Side-chain substitutions in a minibinder modelled against CheW

The starting design was a 66-residue minibinder of three helices, modelled with its second helix lying against strands and loops of the bacterial chemotaxis protein CheW. All structures were predicted, and the binding outcomes were computed from their interfaces rather than measured.

Target sequence: MGMKDIIMFEIDEERYGFPIDFVREVVEVPKIMPVPETPDFLLGIINLRGEILAVIDTKMRLGLSKTQVDDMSKLIIVESDEHKAGFLVRKLPSVIHIDEEKIVDENFSLSPKVDAKYIAGVVEEEFLVILRPEKLLSVNVD

Starting binder sequence: NEEEKEKLYREIEEYMQEIAERGGGSSSGSYAYKFFIKLLKKSRIPKKILEEIIEELKEILEEQEQ

Co-folded model of the target and the binder:
Amino acid sequence: MGMKDIIMFEIDEERYGFPIDFVREVVEVPKIMPVPETPDFLLGIINLRGEILAVIDTKMRLGLSKTQVDDMSKLIIVESDEHKAGFLVRKLPSVIHIDEEKIVDENFSLSPKVDAKYIAGVVEEEFLVILRPEKLLSVNVD
Amino acid sequence: NEEEKEKLYREIEEYMQEIAERGGGSSSGSYAYKFFIKLLKKSRIPKKILEEIIEELKEILEEQEQ
């Protein structure tokens, strides 16, 4: 049995996280170039040391209300398969170390506000919802 | 008109790849354009906006050359 490292952040006082294996870095939010007429969760694009990345409002991507970008905002750079983007969060996220045995991936006791398709599992004693980055970076064009 | 937009999407991809190559030296290491392009296509972004994105990317590339 092993430990799983989760990058944890809060949305409306609820705990969410990405498995650390999908996270490349956490940075201050560079200037965002907005792109009109895109989905509301796409805040725009940034230039991160020569790499142009889409910036996603994490809260809106999960189906919740819009986040305002401010000086408390941080950007979690997430990569899964062949997709990479920045996920906007409020406040510096932290690493939490979770015993894998405590992760429940079916029949959740918690009733998270987030669609189950985005949820990899929950840790009930931590009130933590572990997200699926590959689903958050998935876009059906057709 | 959709043929013209497809050309513009490809041009955006090429600029994003070139910017990444100049900044990191490896085109195989950046997947940022794939997600972004899919979002642009799903949103049916007007041709004019796609052209504006291209102009912004050109400016970024020009700044990298300095």

On the binder's second helix, F35, F36 and L39 faced mostly nonpolar target residues, while Y31, K34 and K38 lay by the target's E82 and H83. The first and third helices met at target I52. Each trial altered the best design so far, termed the current lead, and was compared with it. Substitutions always refer to the binder.

Trial 1 combined L39R/I49V. Binder L39 had rested on target F41, L42 and V139, and I49, in the third helix, on target P36. Predicted binding was far worse than that of the current lead. No reliable pose emerged. Placing a charge in a nonpolar patch was a plausible cause, although the two changes were not separated.

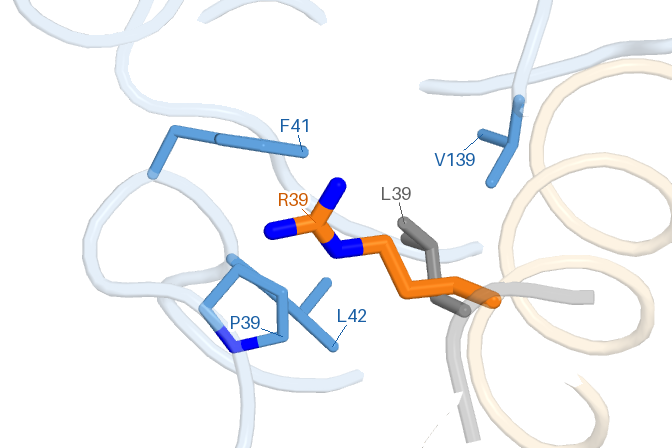
L39R laid onto the earlier design's pose near target P39, F41, L42 and V139, with the old side chain gray, the new one orange and target residues blue. Here and below, any dashes link polar atoms that lie close in one sampled model; the discussion ignores those that don't recur across predictions.

Trial 2 made I53V in the third helix, where the isoleucine touched target V35. The modelled complex appeared more stable, and this variant became the current lead. Valine, one carbon smaller, kept the same partner, so the contacts did not explain the gain.

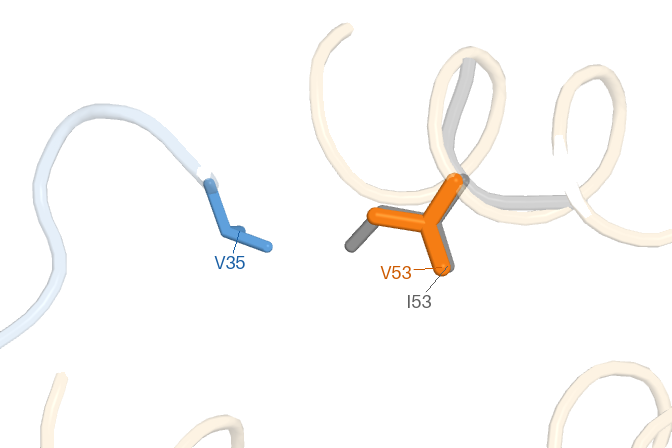
I53V beside target V35.

Trial 3 tested F35L. The phenylalanine had occupied a pocket formed by target A54, I56, H83, A85, L137 and V139. Predicted binding deteriorated sharply. The binder could not be placed with confidence, suggesting that a smaller nonpolar side chain could not stand in for the broad aromatic ring.

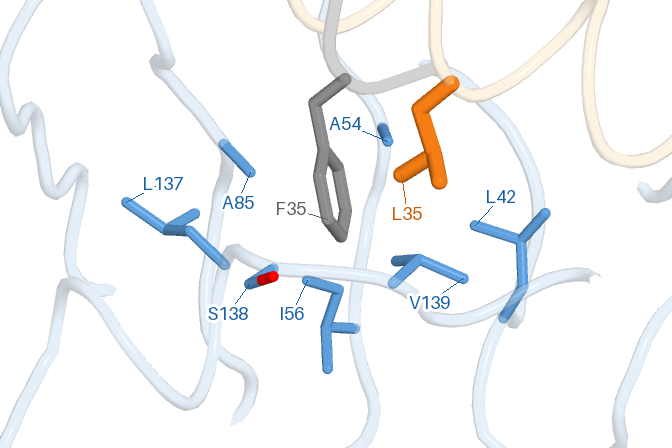
F35L with target A54, I56, A85, L137 and V139.

Trial 4 paired A32L/F35L, changing the pocket phenylalanine and an alanine that lay against target E51 and L53. Binding was predicted to be far worse than for the current lead. The pose was again uncertain. F35L alone had done as much, so the added bulk at position 32 evidently offered no rescue.

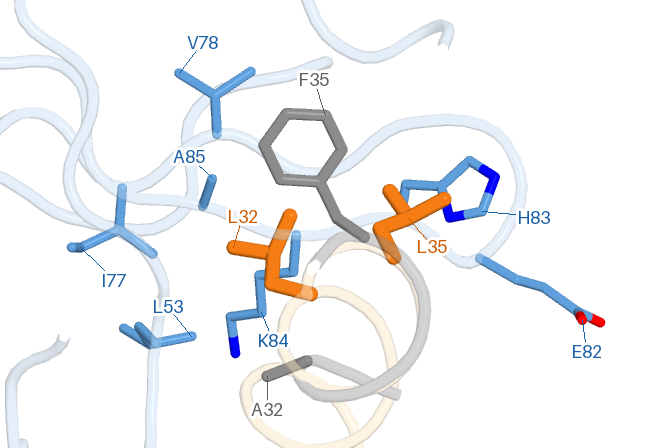
A32L/F35L laid onto the earlier design's pose near target L53, H83, K84 and A85.

Trial 5 introduced P46N/I49V. Binder P46, in the loop after the second helix, had touched target E37, and I49 target P36. The computed complex appeared about as stable as the current lead, which was retained. N46 formed a backbone hydrogen bond to target E37, while V49 only grazed target V35, P36 and E37. This tolerance pointed to L39R as the likelier problem in trial 1.

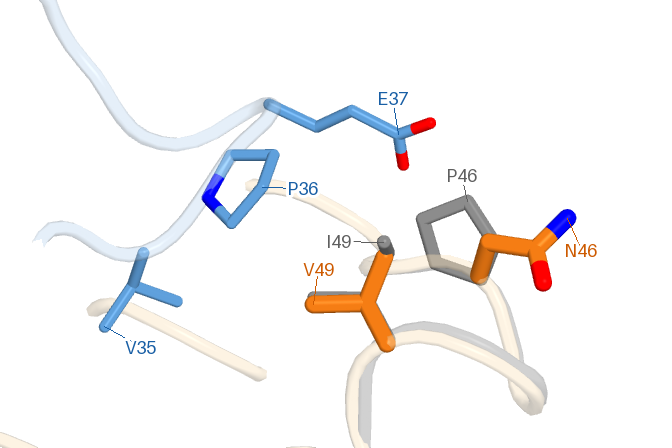
P46N/I49V beside target V35, P36 and E37.

Trial 6 applied F35I/L39I to the pocket residue and its neighbour on target F41, L42 and V139. Expected binding fell steeply. No dependable pose was obtained. Loss of the ring could have sufficed, leaving the effect of L39I unknown.

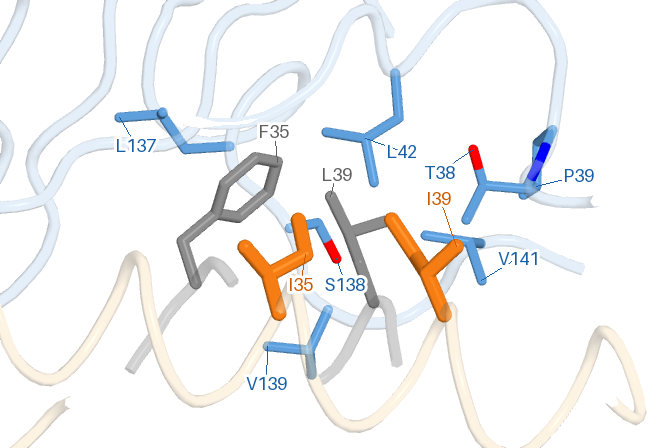
F35I/L39I near target P39, L42, L137 and V139.

Trial 7 combined Y31K/E56Y. Binder Y31 had leaned on target E82, and E56, in the third helix, on target M33. Predicted binding was better, and the pair entered the current lead. K31 lay along target E79, D81, E82 and H83, forming a salt bridge with E79, hydrogen bonds to the backbone of S80 and D81, and a backbone-to-backbone bond with K84. Y56 covered target M33 and I45. Binder S28 also gained a hydrogen bond to target K84, while K34 lost its salt bridge to target E82. Lysine plausibly suited the acidic loop and tyrosine the nonpolar surface, but neither could be credited alone.

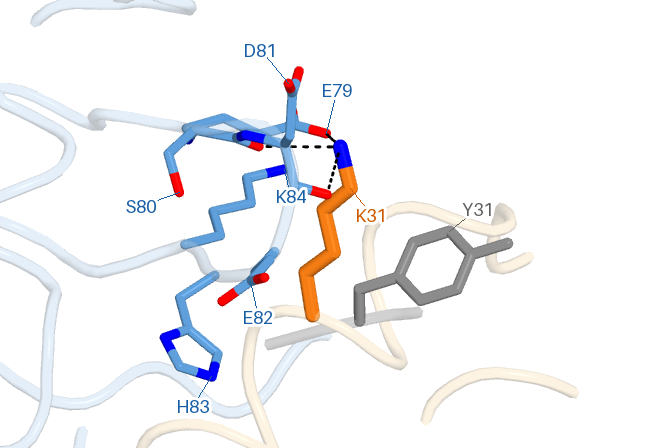
Y31K with target E79, S80, D81, E82, H83 and K84.

Trial 8 made K48R at a third-helix position with no consistent target contact. The modelled complex appeared about as stable as before, and the lead was kept. Arginine reached target E37 to form a salt bridge, perhaps too exposed to water to contribute much.

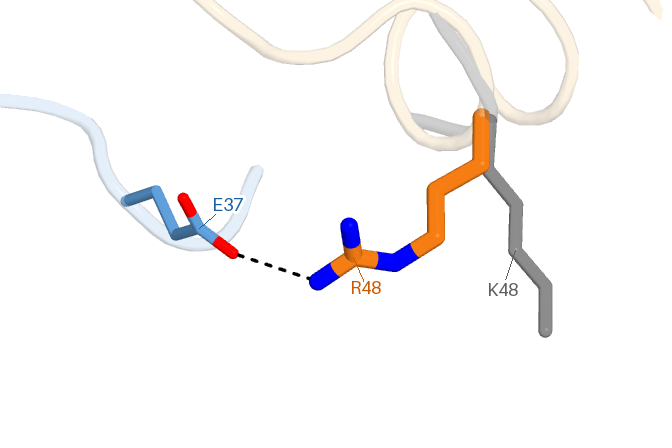
K48R beside target E37.

Trial 9 tested A32S/E52I. Binder A32 had rested on target L53, while E52, in the third helix, only brushed target M33. Predicted binding was essentially unchanged, and neither change was adopted. S32 kept the L53 contact and hydrogen-bonded to target E51 and the backbone of target I52, but binder S28 lost its bond to target K84. The new isoleucine remained marginal to the interface. Polar gains and losses may have cancelled.

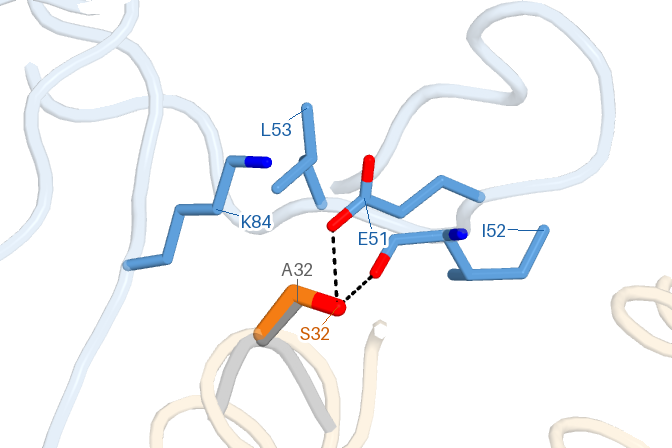
A32S with target E51, I52, L53 and K84.

Trial 10 reversed a charge with K38E, where the lysine had lain against target H83 and V139. Computed binding was on par with the current lead, which stayed in place. Glutamate hydrogen-bonded to H83 and still touched V139, and binder K34 settled against H83. The sign of the charge here seemed to matter little.

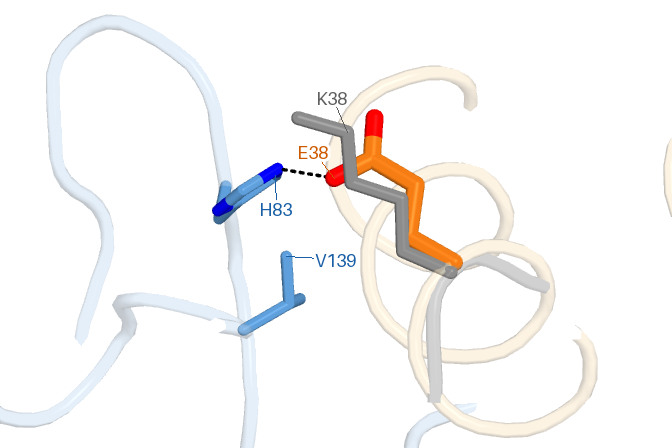
K38E beside target H83 and V139.

Trial 11 examined A32S alone, at the alanine on target L53. The predicted complex appeared about as stable as the lead and did not replace it. Serine retained that contact and bonded to the backbone of target I52, possibly just repaying the cost of taking its hydroxyl out of water.

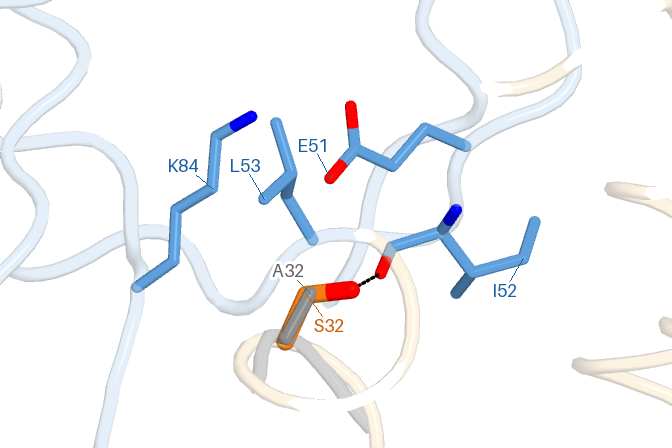
A32S with target E51, I52, L53 and K84.

Trial 12 paired A32E/L39V, replacing the residues on target L53 and on target F41, L42 and V139, respectively. Predicted binding held level, and the lead stood. E32 still touched L53 but approached the like-charged target E51. V39 kept L42 and V139 while exchanging F41 for target P39. Binder F35 gained a backbone hydrogen bond to target H83 and lost contact with target A85. Position 39 thus seemed to accept a smaller aliphatic residue, at least in this pairing.

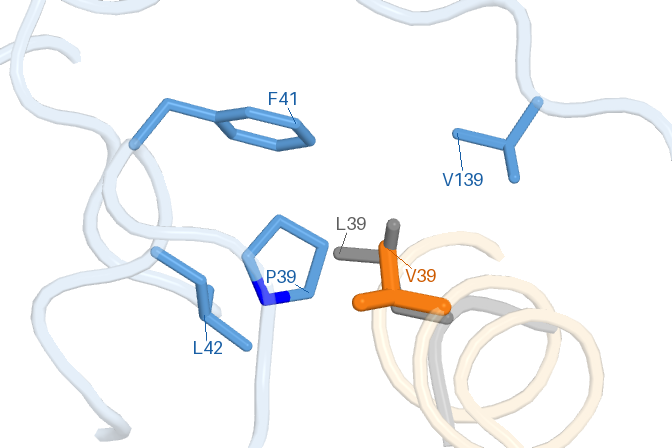
L39V with target P39, F41, L42 and V139.

Trial 13 introduced K34R/K38E. Binder K34 had scarcely reached target H83, whereas K38 touched both H83 and V139. Modelled binding matched the current lead, so both were set aside. R34 rested on H83 and hydrogen-bonded to the backbone of target E82, E38 bonded to H83, and binder L39 picked up target P39. Extra polar contacts at this edge again seemed to add little.

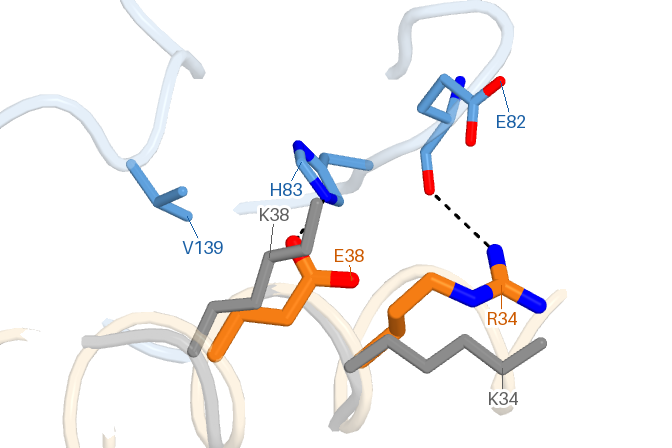
K34R/K38E beside target E82, H83 and V139.

Trial 14 made S43L at the end of the second helix, where serine grazed target E37, T38 and P39. The computed complex appeared less stable than the current lead. Leucine packed against T38 and P39, but binder F36 lost target L42, and binder I45 and P46 both lost target E37. The larger side chain probably wedged nearby surfaces apart.

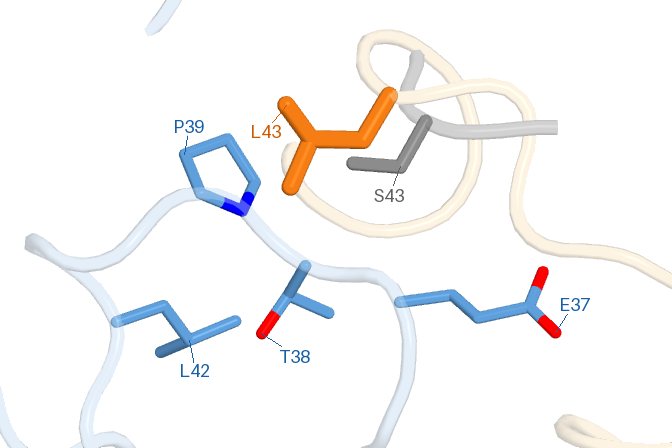
S43L with target E37, T38, P39 and L42.

Trial 15 tested K31F/Y56F. The lysine had held the polar network along target E79 to K84, and the tyrosine had covered target M33 and I45. Predicted binding deteriorated. F56 kept both partners, whereas F31 touched only target E82 and H83. Binder S28 lost its bond to target K84, although K42 gained target V141. The missing lysine network was the likelier cause, but the tyrosine hydroxyl was removed at the same time.

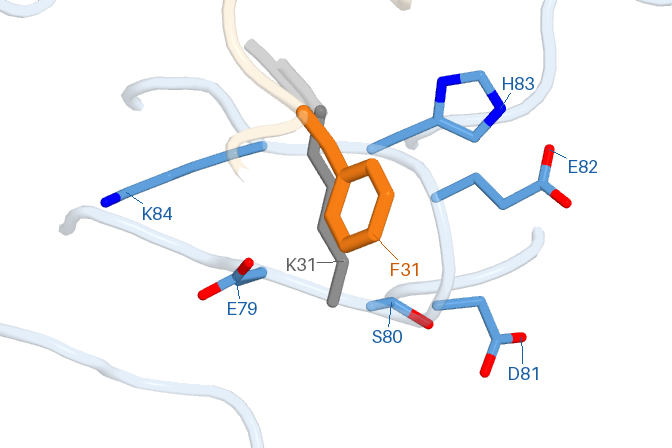
K31F with target E79, S80, D81, E82, H83 and K84.

Trial 16 applied K31V/F35P to the lysine on the acidic loop and the phenylalanine in the pocket. Binding was expected to be far worse than for the current lead. V31 touched only target E82, and P35 only target H83 and V139. Binder L39 shifted from target F41 to P39, K38 lost target V139, and the S28 bond to target K84 disappeared. Both sites were stripped of contacts, and proline may also have distorted the helix.

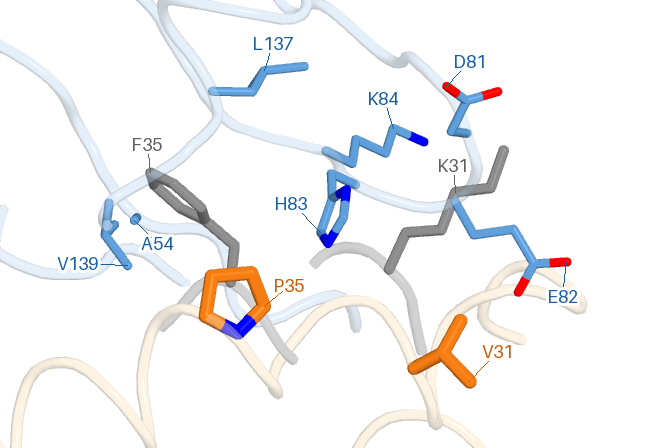
K31V/F35P near target A54, E82, H83, K84, L137 and V139.

Trial 17 combined K31V/L39F, changing the same lysine and the leucine on target F41, L42 and V139. The modelled complex appeared far less stable than the current lead. V31 hardly reached target E82, while F39 added target T38 and P39 to the leucine's partners. Binder S28 lost target K84 and F35 lost target A85. New contacts from binder A32, K34 and F36 to target K84, E82 and A54, respectively, did not compensate. Loss of the lysine, crowding by the new ring, or both could have been responsible.

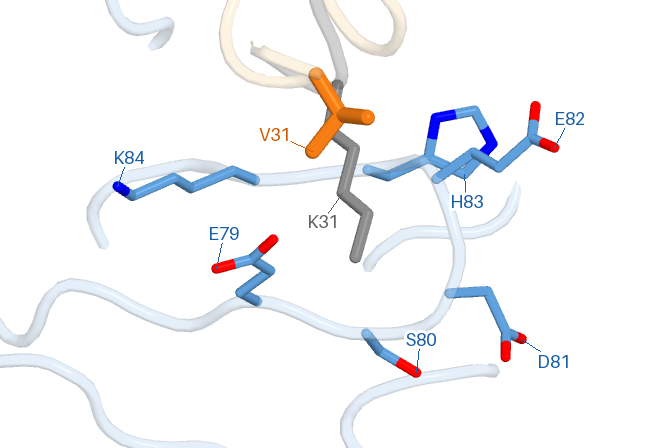
K31V with target E79, S80, D81, E82, H83 and K84.

Trial 18 paired G29A/I45V. Binder G29, at the start of the second helix, had only skimmed target E51, and the loop residue I45 had rested on target E37 and T38. Predicted binding improved, and this variant became the current lead. A29 packed against E51, while V45 made only glancing contact with target P36, E37 and T38. Alanine may have steadied the helix as well as adding contact, but the two contributions were not separated.

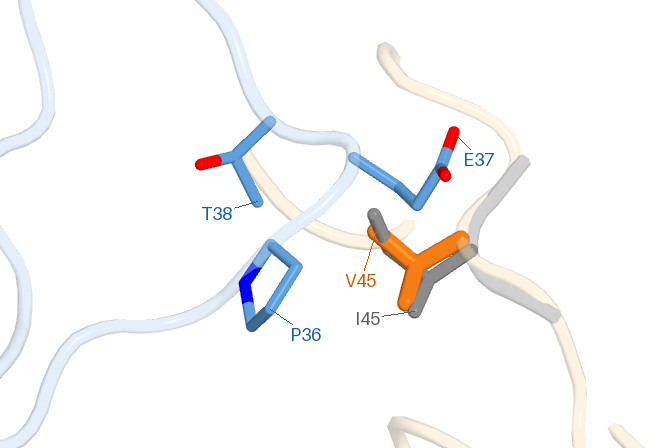
I45V beside target P36, E37 and T38.

The best design overall carried G29A/Y31K/I45V/I53V/E56Y. Its interface was confidently modelled, and its predicted binding was far better than that of the starting design.

Final binder sequence: NEEEKEKLYREIEEYMQEIAERGGGSSSASKAYKFFIKLLKKSRVPKKILEEVIEYLKEILEEQEQ

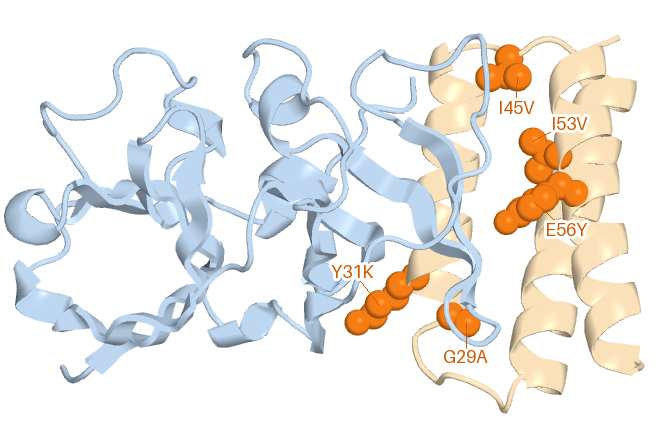
The whole final complex, with the target pale blue, the binder pale orange and side chains that differ from the start shown as orange spheres.

Taken together, the predictions favored phenylalanine at binder position 35, in the pocket lined by target A54, I56, A85, L137 and V139. Every variant with leucine, isoleucine or proline there fared far worse. They also favored lysine at position 31, facing target E79 and the adjoining loop backbone, over aromatic residues or valine, although this position was never changed alone. Position 39 suited leucine or valine against target L42, whereas arginine and phenylalanine appeared only in much poorer double variants.

Around this core, the preferred design had valine at 53 on target V35, tyrosine at 56 over target M33 and I45, and alanine at 29 together with valine at 45. Binder F36, on target V35, L42 and I45, and binder M16, I19, L57 and I60, around target I52 and its neighbours, supplied nonpolar contacts that went untested. The predictions argued against bulk at position 43 and gave no clear reward for added hydrogen bonds or salt bridges at positions 32, 34, 38, 46 and 48.